Nanobody variants against an IS110-like transposase N-terminal domain

The target is a transposase IS110-like N-terminal domain-containing protein from Gammaproteobacteria: MNKCKTLGIDLAKNSFYLFVLNQQGKPIGKKKLSRSQLLRYLAQQERCIVAMEACASAHYWGREISLLGHDVELLPPQHVKGYLRGQKNDYNDAQAIAEAK

The binder is a nanobody (VHH) with this starting sequence: QLQLVESGGGLVQAGGSMRLSCAASGSVRGYLMGWHRQAPGKQRELVAAIISTLLIYDDSVKGRFTISRDNTKNTVYLQMNSLKVEDTAVYYCARKDLTGPPGWDYWGQGTQVTVSS

In silico complex, binder last:
Amino acid sequence: MNKCKTLGIDLAKNSFYLFVLNQQGKPIGKKKLSRSQLLRYLAQQERCIVAMEACASAHYWGREISLLGHDVELLPPQHVKGYLRGQKNDYNDAQAIAEAK
Amino acid sequence: QLQLVESGGGLVQAGGSMRLSCAASGSVRGYLMGWHRQAPGKQRELVAAIISTLLIYDDSVKGRFTISRDNTKNTVYLQMNSLKVEDTAVYYCARKDLTGPPGWDYWGQGTQVTVSS
């Protein structure tokens, strides 16, 4: 059981899709944010576990998000792939990332 | 008790520039420092923030406003250029300890910025 929320983030070129789990792993929301909105949003959130699929852009964003005090987890793509359900879309991808954590 | 005192606000014509200062009675280094604004009838919103080398801006001010700080003077600045009437608001300085409870821990009393057409 996590002490804080978990945010799964699917990284698109200019938009980020977030899927939010509460401390008990229950889905409590989803959100679409632009690149400029992501850090402003996260700066105002309490400490979260922030999960992303490992890739070059995820390493960049992971460093920036860590400066804001969040715990960043980069997940191997094969680990995330096993959690995909239904049709592929950005929110389902973000959900798979959050649940794989 | 940390004190944050804003200064530099006032009346300015649209297209003009203004620089706000936030003098802190303690350290600003290692903390998330932010400028917020509250326009009449609106909720207070984060306009710009700085921690370490990370700069964060709201979309409505990006390219026009610049946040900076002087750690030796414990002062945070907001340079506002190309001001618009919609930038009219009370501007607040705030500090957040990222290792502490959620929310901004300390607030200034604010400085009024009024942009006339």
């Amino acid at each position: 059981m996590n002490k804080c929320k978990t945010l799964g983030i699917d990284l698109a070129k200019n938009s980020f899709y977030l899927f939010v789990l509460n401390q008990q792993g229950k889905p409590i929301g989803k959100k679409k944010l632009s690149r400029s909105q992501l850090l402003r949003y996260l700066a105002q959130q309490e400490r979260c576990i922030v999960a992303m699929e490992a890739c070059a852009s995820a390493h960049y964003w992971g460093r920036e998000i860590s400066l804001l005090g969040h715990d960043v987890e980069l997940l191997p793509p094969q680990h995330v792939k096993g959690y995909l359900r239904g049709q592929k879309n950005d929110y389902n991808d973000a959900q798979a990332i959050a649940e794989a954590k | 008790q940390l004190q944050l005192v804003e200064s530099g606000g006032g009346l300015v014509q649209a297209g003009g520039s203004m620089r706000l200062s936030c003098a802190a009675s303690g350290s600003v280094r290692g903390y998330l420092m932010g400028w917020h604004r509250q326009a009449p009838g609106k909720q207070r919103e984060l306009v710009a923030a700085i921690i370490s080398t990370l700069l964060i801006y709201d979309d409505s001010v990006k390219g026009r406003f610049t946040i900076s700080r002087d750690n030796t003077k414990n002062t945070v600045y907001l340079q506002m250029n190309s001001l618009k009437v919609e930038d009219t608001a009370v501007y607040y300085c705030a500090r957040k300890d990222l290792t502490g409870p959620p929310g901004w821990d300390y607030w200034g009393q604010g400085t009024q910025v009024t942009v006339s057409s």

The site spans two helical stretches of the target, around S36 to Q44 and E64 to L68, and the loop after each. At the start, the binder's CDR2 rests L54 on target L67 and L68, and I56 on target L39, R40 and L68. Binder D58 forms a salt bridge with target R40, and binder D59 a hydrogen bond with target S36. Framework L46 meets target R40 and Q44, while CDR1 L32 meets target A43. From CDR3, L98 lies against target L68 and P102 against target E46.

Numbering is sequential along each chain, with no antibody scheme, and every substitution is in the binder. All structures and outcomes here are computed from models of the interface, not measured.

Trial 1. What does G103->T do in CDR3? Result: The ranking is about the same, and the starting design stays. Neither glycine nor threonine holds a steady contact with the target, so the added methyl and hydroxyl groups appear to have no partner in this design.

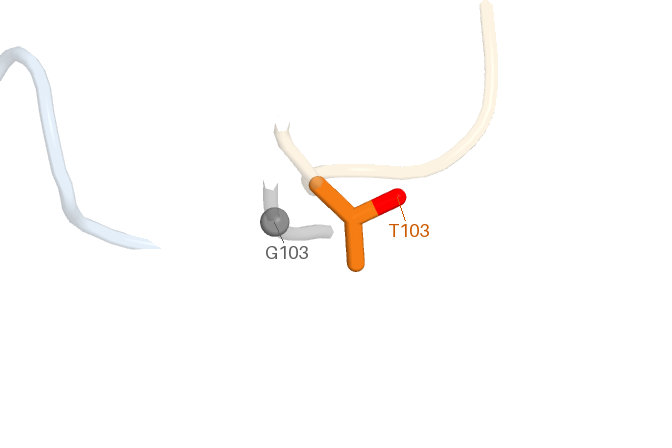
G103->T, with the old side chain gray and the new one orange; target residues are blue in close-ups, but none is near enough to appear here. Throughout, dashed lines are the polar contacts of just the one model drawn; the text counts only contacts that most of the models share.

Trial 2. How does K96->N, also in CDR3, fare? Result: It is predicted to weaken binding greatly and is dropped. The lysine only grazes target A43, Q44 and Q45, yet with the shorter, neutral asparagine the binder cannot be placed reliably on the target. Such light contacts do not by themselves explain so large a loss.

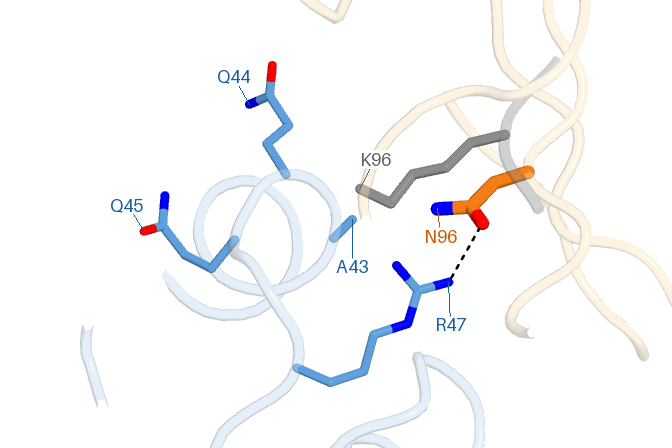
K96->N beside target A43, Q44, Q45 and R47.

Trial 3. What follows from P102->N in CDR3? Result: The modelled interaction gets stronger, and this becomes the best design so far. Proline packs against target E46, whereas asparagine only brushes it. The gains lie elsewhere: binder L32 reaches target L68, binder L98 reaches target G69, and binder W104 hydrogen-bonds to the backbone of target A43. Removing the rigid proline ring may let the loop settle more closely onto the site.

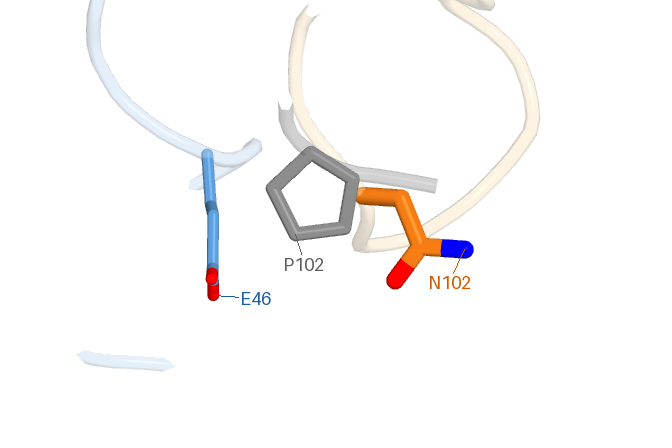
P102->N next to target E46.

Trial 4. What happens when L98->P and P101->E are combined in CDR3? Result: The calculation shows no clear preference, and neither is kept. Leucine's packing on target L68 and G69 gives way to proline's faint contact with target L67, L68 and G69. Position 101 skims target E46 and R47 before and after. The leucine's packing seems dispensable, although the two substitutions could be offsetting each other.

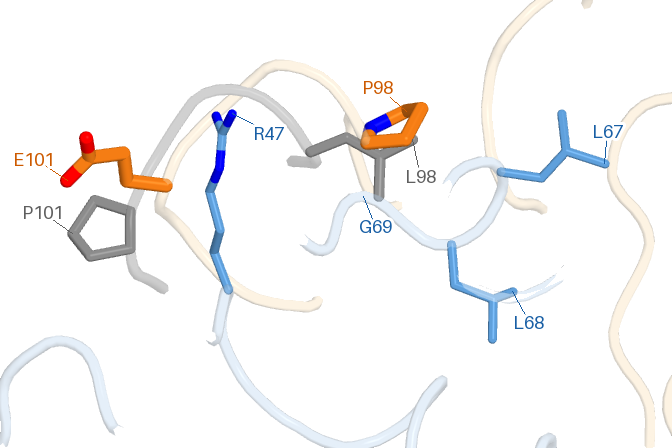
L98->P and P101->E with target R47, L67, L68 and G69.

Trial 5. Does W104->F in CDR3 change the ranking? Result: Hardly, so tryptophan stays. Phenylalanine lacks the ring NH of tryptophan and loses the hydrogen bond to the backbone of target A43, keeping only light contact with target A43 and Q44. The salt bridge from binder framework E45 to target R40 also disappears. Neither interaction appears essential here.

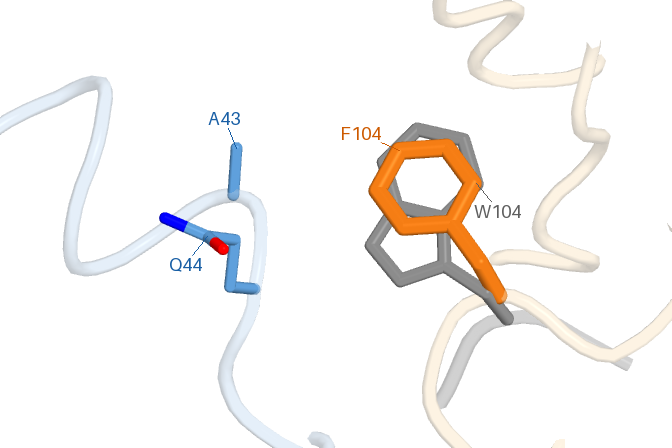
W104->F near target A43 and Q44.

Trial 6. What is the effect of L54->D in CDR2? Result: It is expected to reduce affinity sharply and is set aside. Leucine lies against the hydrophobic side chains of target L67 and L68, while aspartate puts a negative charge near target E64. Binder I56 also loses its contact with target L68. Lost packing and charge repulsion probably both contribute.

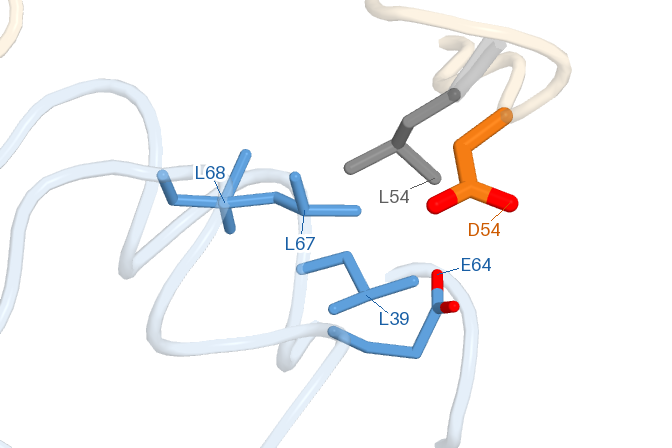
L54->D among target L39, E64, L67 and L68.

Trial 7. How does the design respond to W104->Y? Result: Predicted binding is essentially unchanged, and the best design so far stands. Tyrosine just touches target A43 without the tryptophan's backbone hydrogen bond, and binder L98 no longer packs against target L68. Together with trial 5, this suggests that position 104 accepts different aromatic rings.

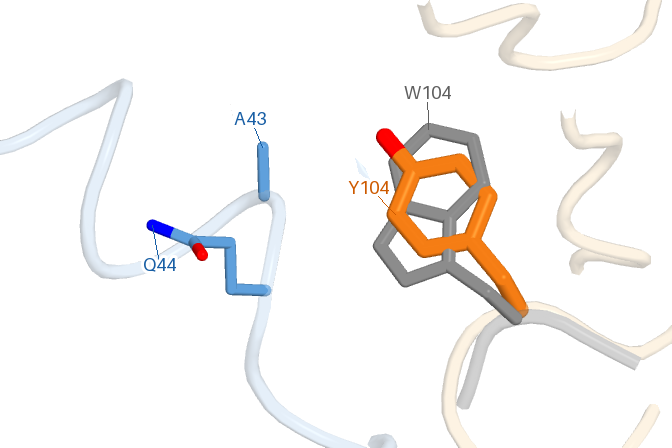
W104->Y alongside target A43 and Q44.

Trial 8. What does K96->S do? Result: The variant ranks far worse, so lysine is retained. In the best design so far, binder K96 hydrogen-bonds to the backbone of target A43 and Q45, where a helix runs into a loop. With serine, the model finds no dependable arrangement of the complex. Exposed carbonyl oxygens at a helix end suit lysine's positive tip, and serine is probably too short to reach them.

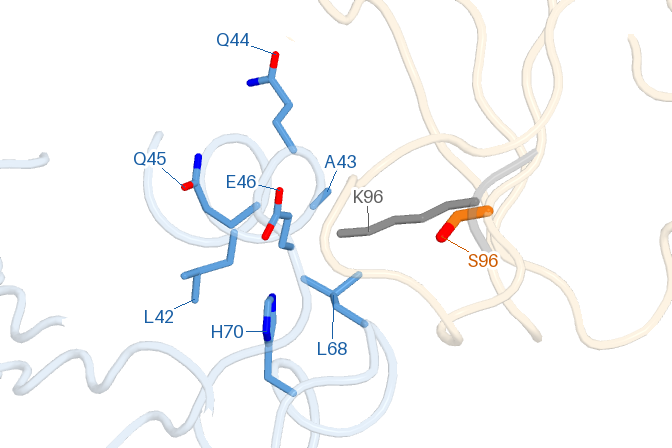
K96->S laid onto the earlier design's pose, with target residues including A43, Q44 and Q45.

Trial 9. What comes of L54->H in CDR2? Result: The calculation strongly disfavors it, and leucine stays. Histidine hydrogen-bonds to target E64 and packs against target E64 and L67, but both it and binder I56 lose the packing on target L68. A new polar contact apparently cannot make up for a poorer fit to this hydrophobic patch.

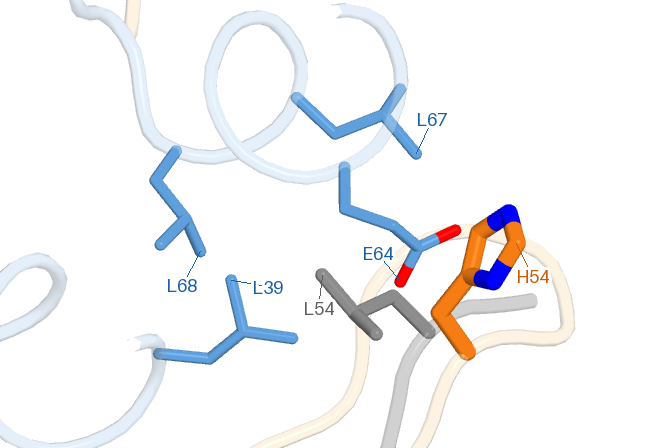
L54->H with target L39, E64, L67 and L68.

Trial 10. How do I51->V in CDR2 and P101->E in CDR3 perform together? Result: They rank about level with the best design so far and are not carried forward. Valine, one carbon smaller, preserves isoleucine's packing on target L67, and binder L54 gains contact with target L39. Glutamate, like proline, only grazes target E46 and R47, and it also brushes target K3. Its charge finds no salt bridge, which fits the even outcome.

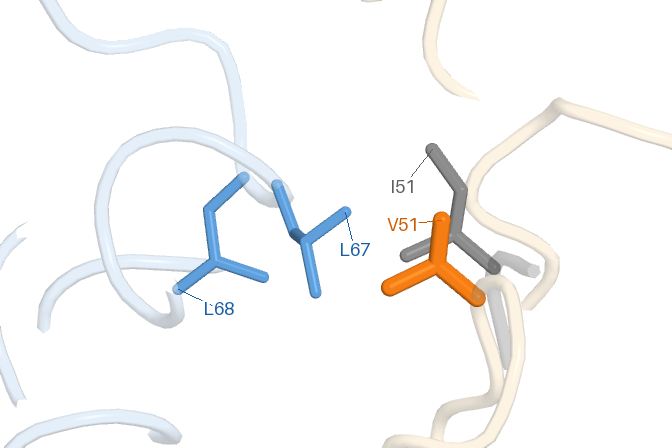
I51->V beside target L67 and L68.

Trial 11. What happens with an aromatic residue, K96->Y? Result: The modelled interaction gets much weaker, and the substitution is dropped. In place of a complex with lysine bonded to the backbone of target A43 and Q45, there is no trustworthy placement at all. Asparagine, serine and tyrosine can all donate hydrogen bonds, so the likely requirement is lysine's combination of positive charge and slender reach.

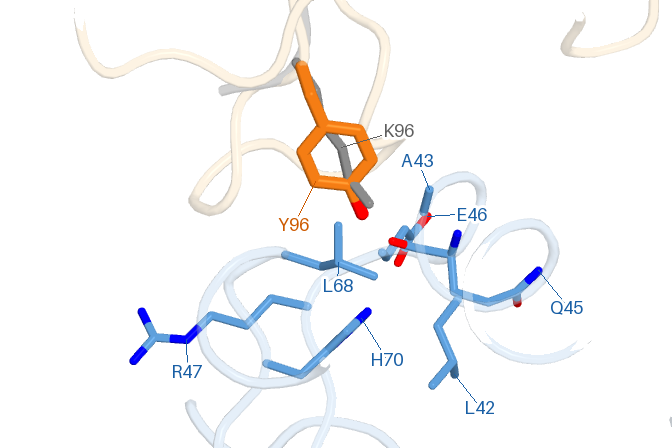
K96->Y laid onto the earlier design's pose, with target residues including L42, A43, Q45 and H70.

Trial 12. What is the outcome of I56->M in CDR2? Result: A large reduction in affinity is expected, so isoleucine remains. It packs against target L39, R40 and L68, bridging both helices, whereas the methionine variant has no convincing bound position. Both residues are hydrophobic, which suggests that isoleucine's compact, branched shape matters.

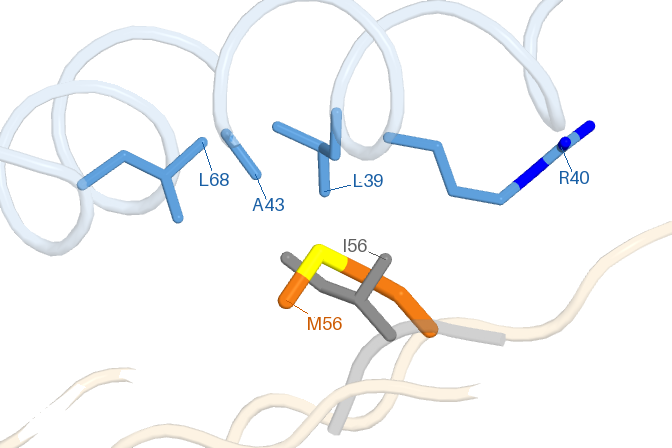
I56->M among target L39, R40, A43 and L68.

Trial 13. What do L54->F in CDR2 and G100->N in CDR3 do as a pair? Result: The design ranks far worse, and both are discarded. Beforehand, leucine rests on target L67 and L68 and glycine lightly touches target R47; afterward, the binder's placement is uncertain. A poorly fitting ring would agree with the other trials at position 54, but losing a flexible glycine could also matter, and the effects cannot be separated.

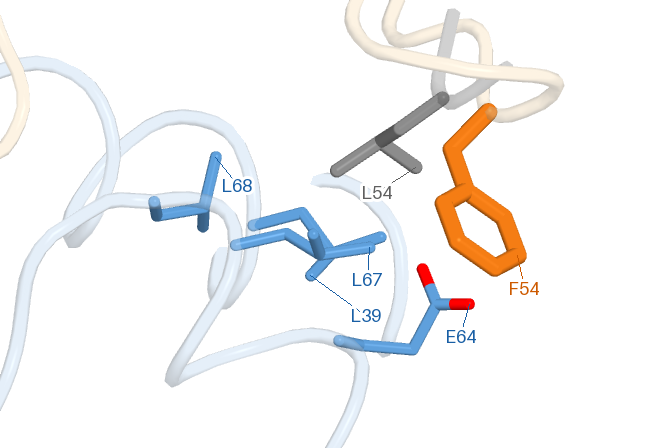
L54->F near target L39, E64, L67 and L68.

Trial 14. How do S52->K and D58->E, both in CDR2, fare? Result: Together they are predicted to strengthen binding, and they join N102 in the best design so far. Serine has no steady target contact, whereas lysine packs against target L67, plausibly through its long hydrocarbon stem. Glutamate keeps aspartate's packing on target R40 but not its salt bridge. Meanwhile, binder L54 trades target L68 for target L39. Neither substitution is tested alone, so the credit belongs to the pair.

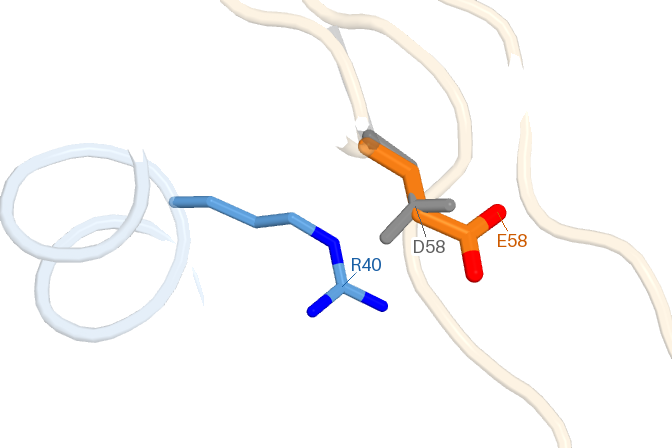
D58->E next to target R40.

Trial 15. Does E58->F make a difference? Result: The modelled interaction stays about as strong, and glutamate is kept. Both side chains lie against target R40, whose long stem and flat guanidinium group offer surfaces for packing. A negative charge therefore seems unnecessary at binder position 58.

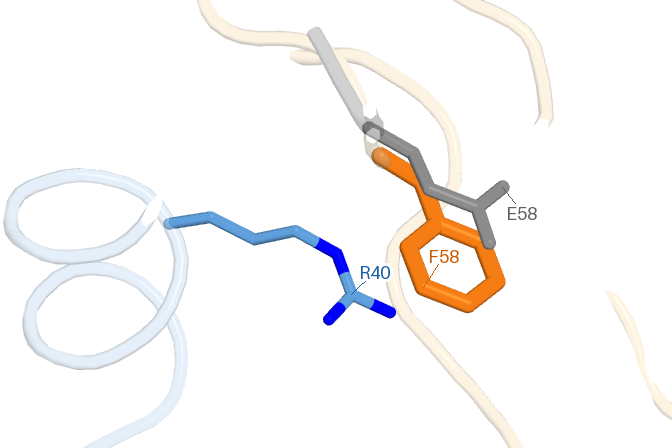
E58->F beside target R40.

Trial 16. What does L54->D do with binder K52 and E58 in place? Result: It is again heavily disfavored by the calculation and is not kept. Leucine now packs against target L39 and L67, but aspartate still ends up near the like charge of target E64, and binder I56 again loses target L68. The nearby substitutions do not appear to ease the mismatch.

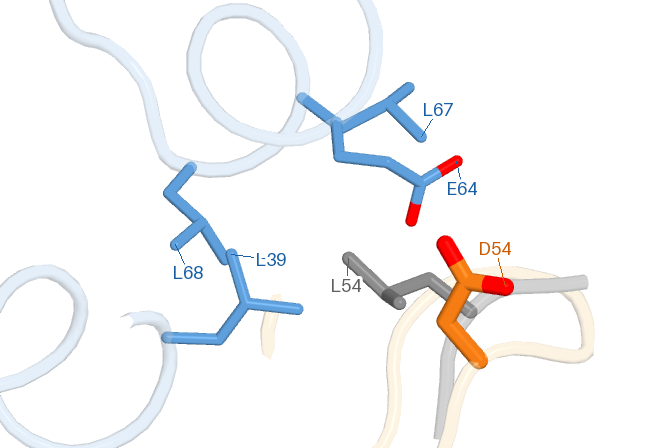
L54->D shown with target L39, E64, L67 and L68.

Trial 17. How does G103->T behave alongside binder K52, E58 and N102? Result: It is expected to enhance affinity and is carried forward. Where glycine has no steady contact, threonine packs against target E46. Binder P101 gains a backbone-to-backbone hydrogen bond with target R47, while binder N102 packs against target R47 and hydrogen-bonds to the backbone of target L68. The same substitution is neutral in trial 1, so its value depends on the surrounding sequence. Neighboring N102 is a plausible reason, though the CDR2 substitutions may contribute.

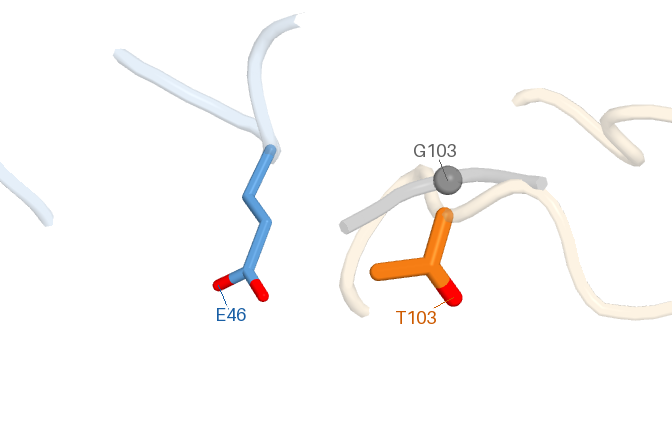
G103->T next to target E46.

The best design overall carries S52->K, D58->E, P102->N and G103->T. It ranks far better than the start, and its interface is predicted with confidence.

Final sequence: QLQLVESGGGLVQAGGSMRLSCAASGSVRGYLMGWHRQAPGKQRELVAAIIKTLLIYEDSVKGRFTISRDNTKNTVYLQMNSLKVEDTAVYYCARKDLTGPNTWDYWGQGTQVTVSS

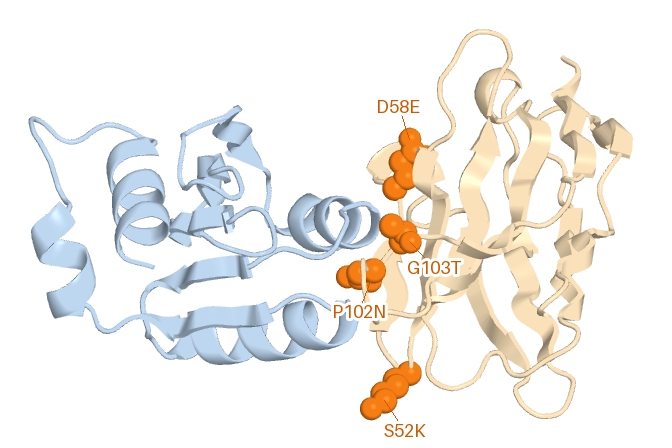
The whole final complex, with the target pale blue, the binder pale orange and the side chains that differ from the start as orange spheres.

What does this target want from a binder? The predictions favor well-fitted aliphatic side chains on the patch formed by target L39, L67 and L68: leucine at binder position 54 and isoleucine at 56. They also favor lysine at binder position 96, reaching the backbone of target A43 and Q45. Around these anchors, they prefer binder K52 and E58 as a pair, and a CDR3 with N102 and T103 that engages target E46, R47, L68 and G69 through packing and hydrogen bonds to the backbone.

The calculations leave room for phenylalanine at binder position 58 and for phenylalanine or tyrosine at 104. They argue against aspartate or histidine at 54, and possibly phenylalanine, as well as methionine at 56 and asparagine, serine or tyrosine at 96. In these models, preserving the hydrophobic fit and the lysine at the helix end matters more than keeping any one salt bridge to target R40.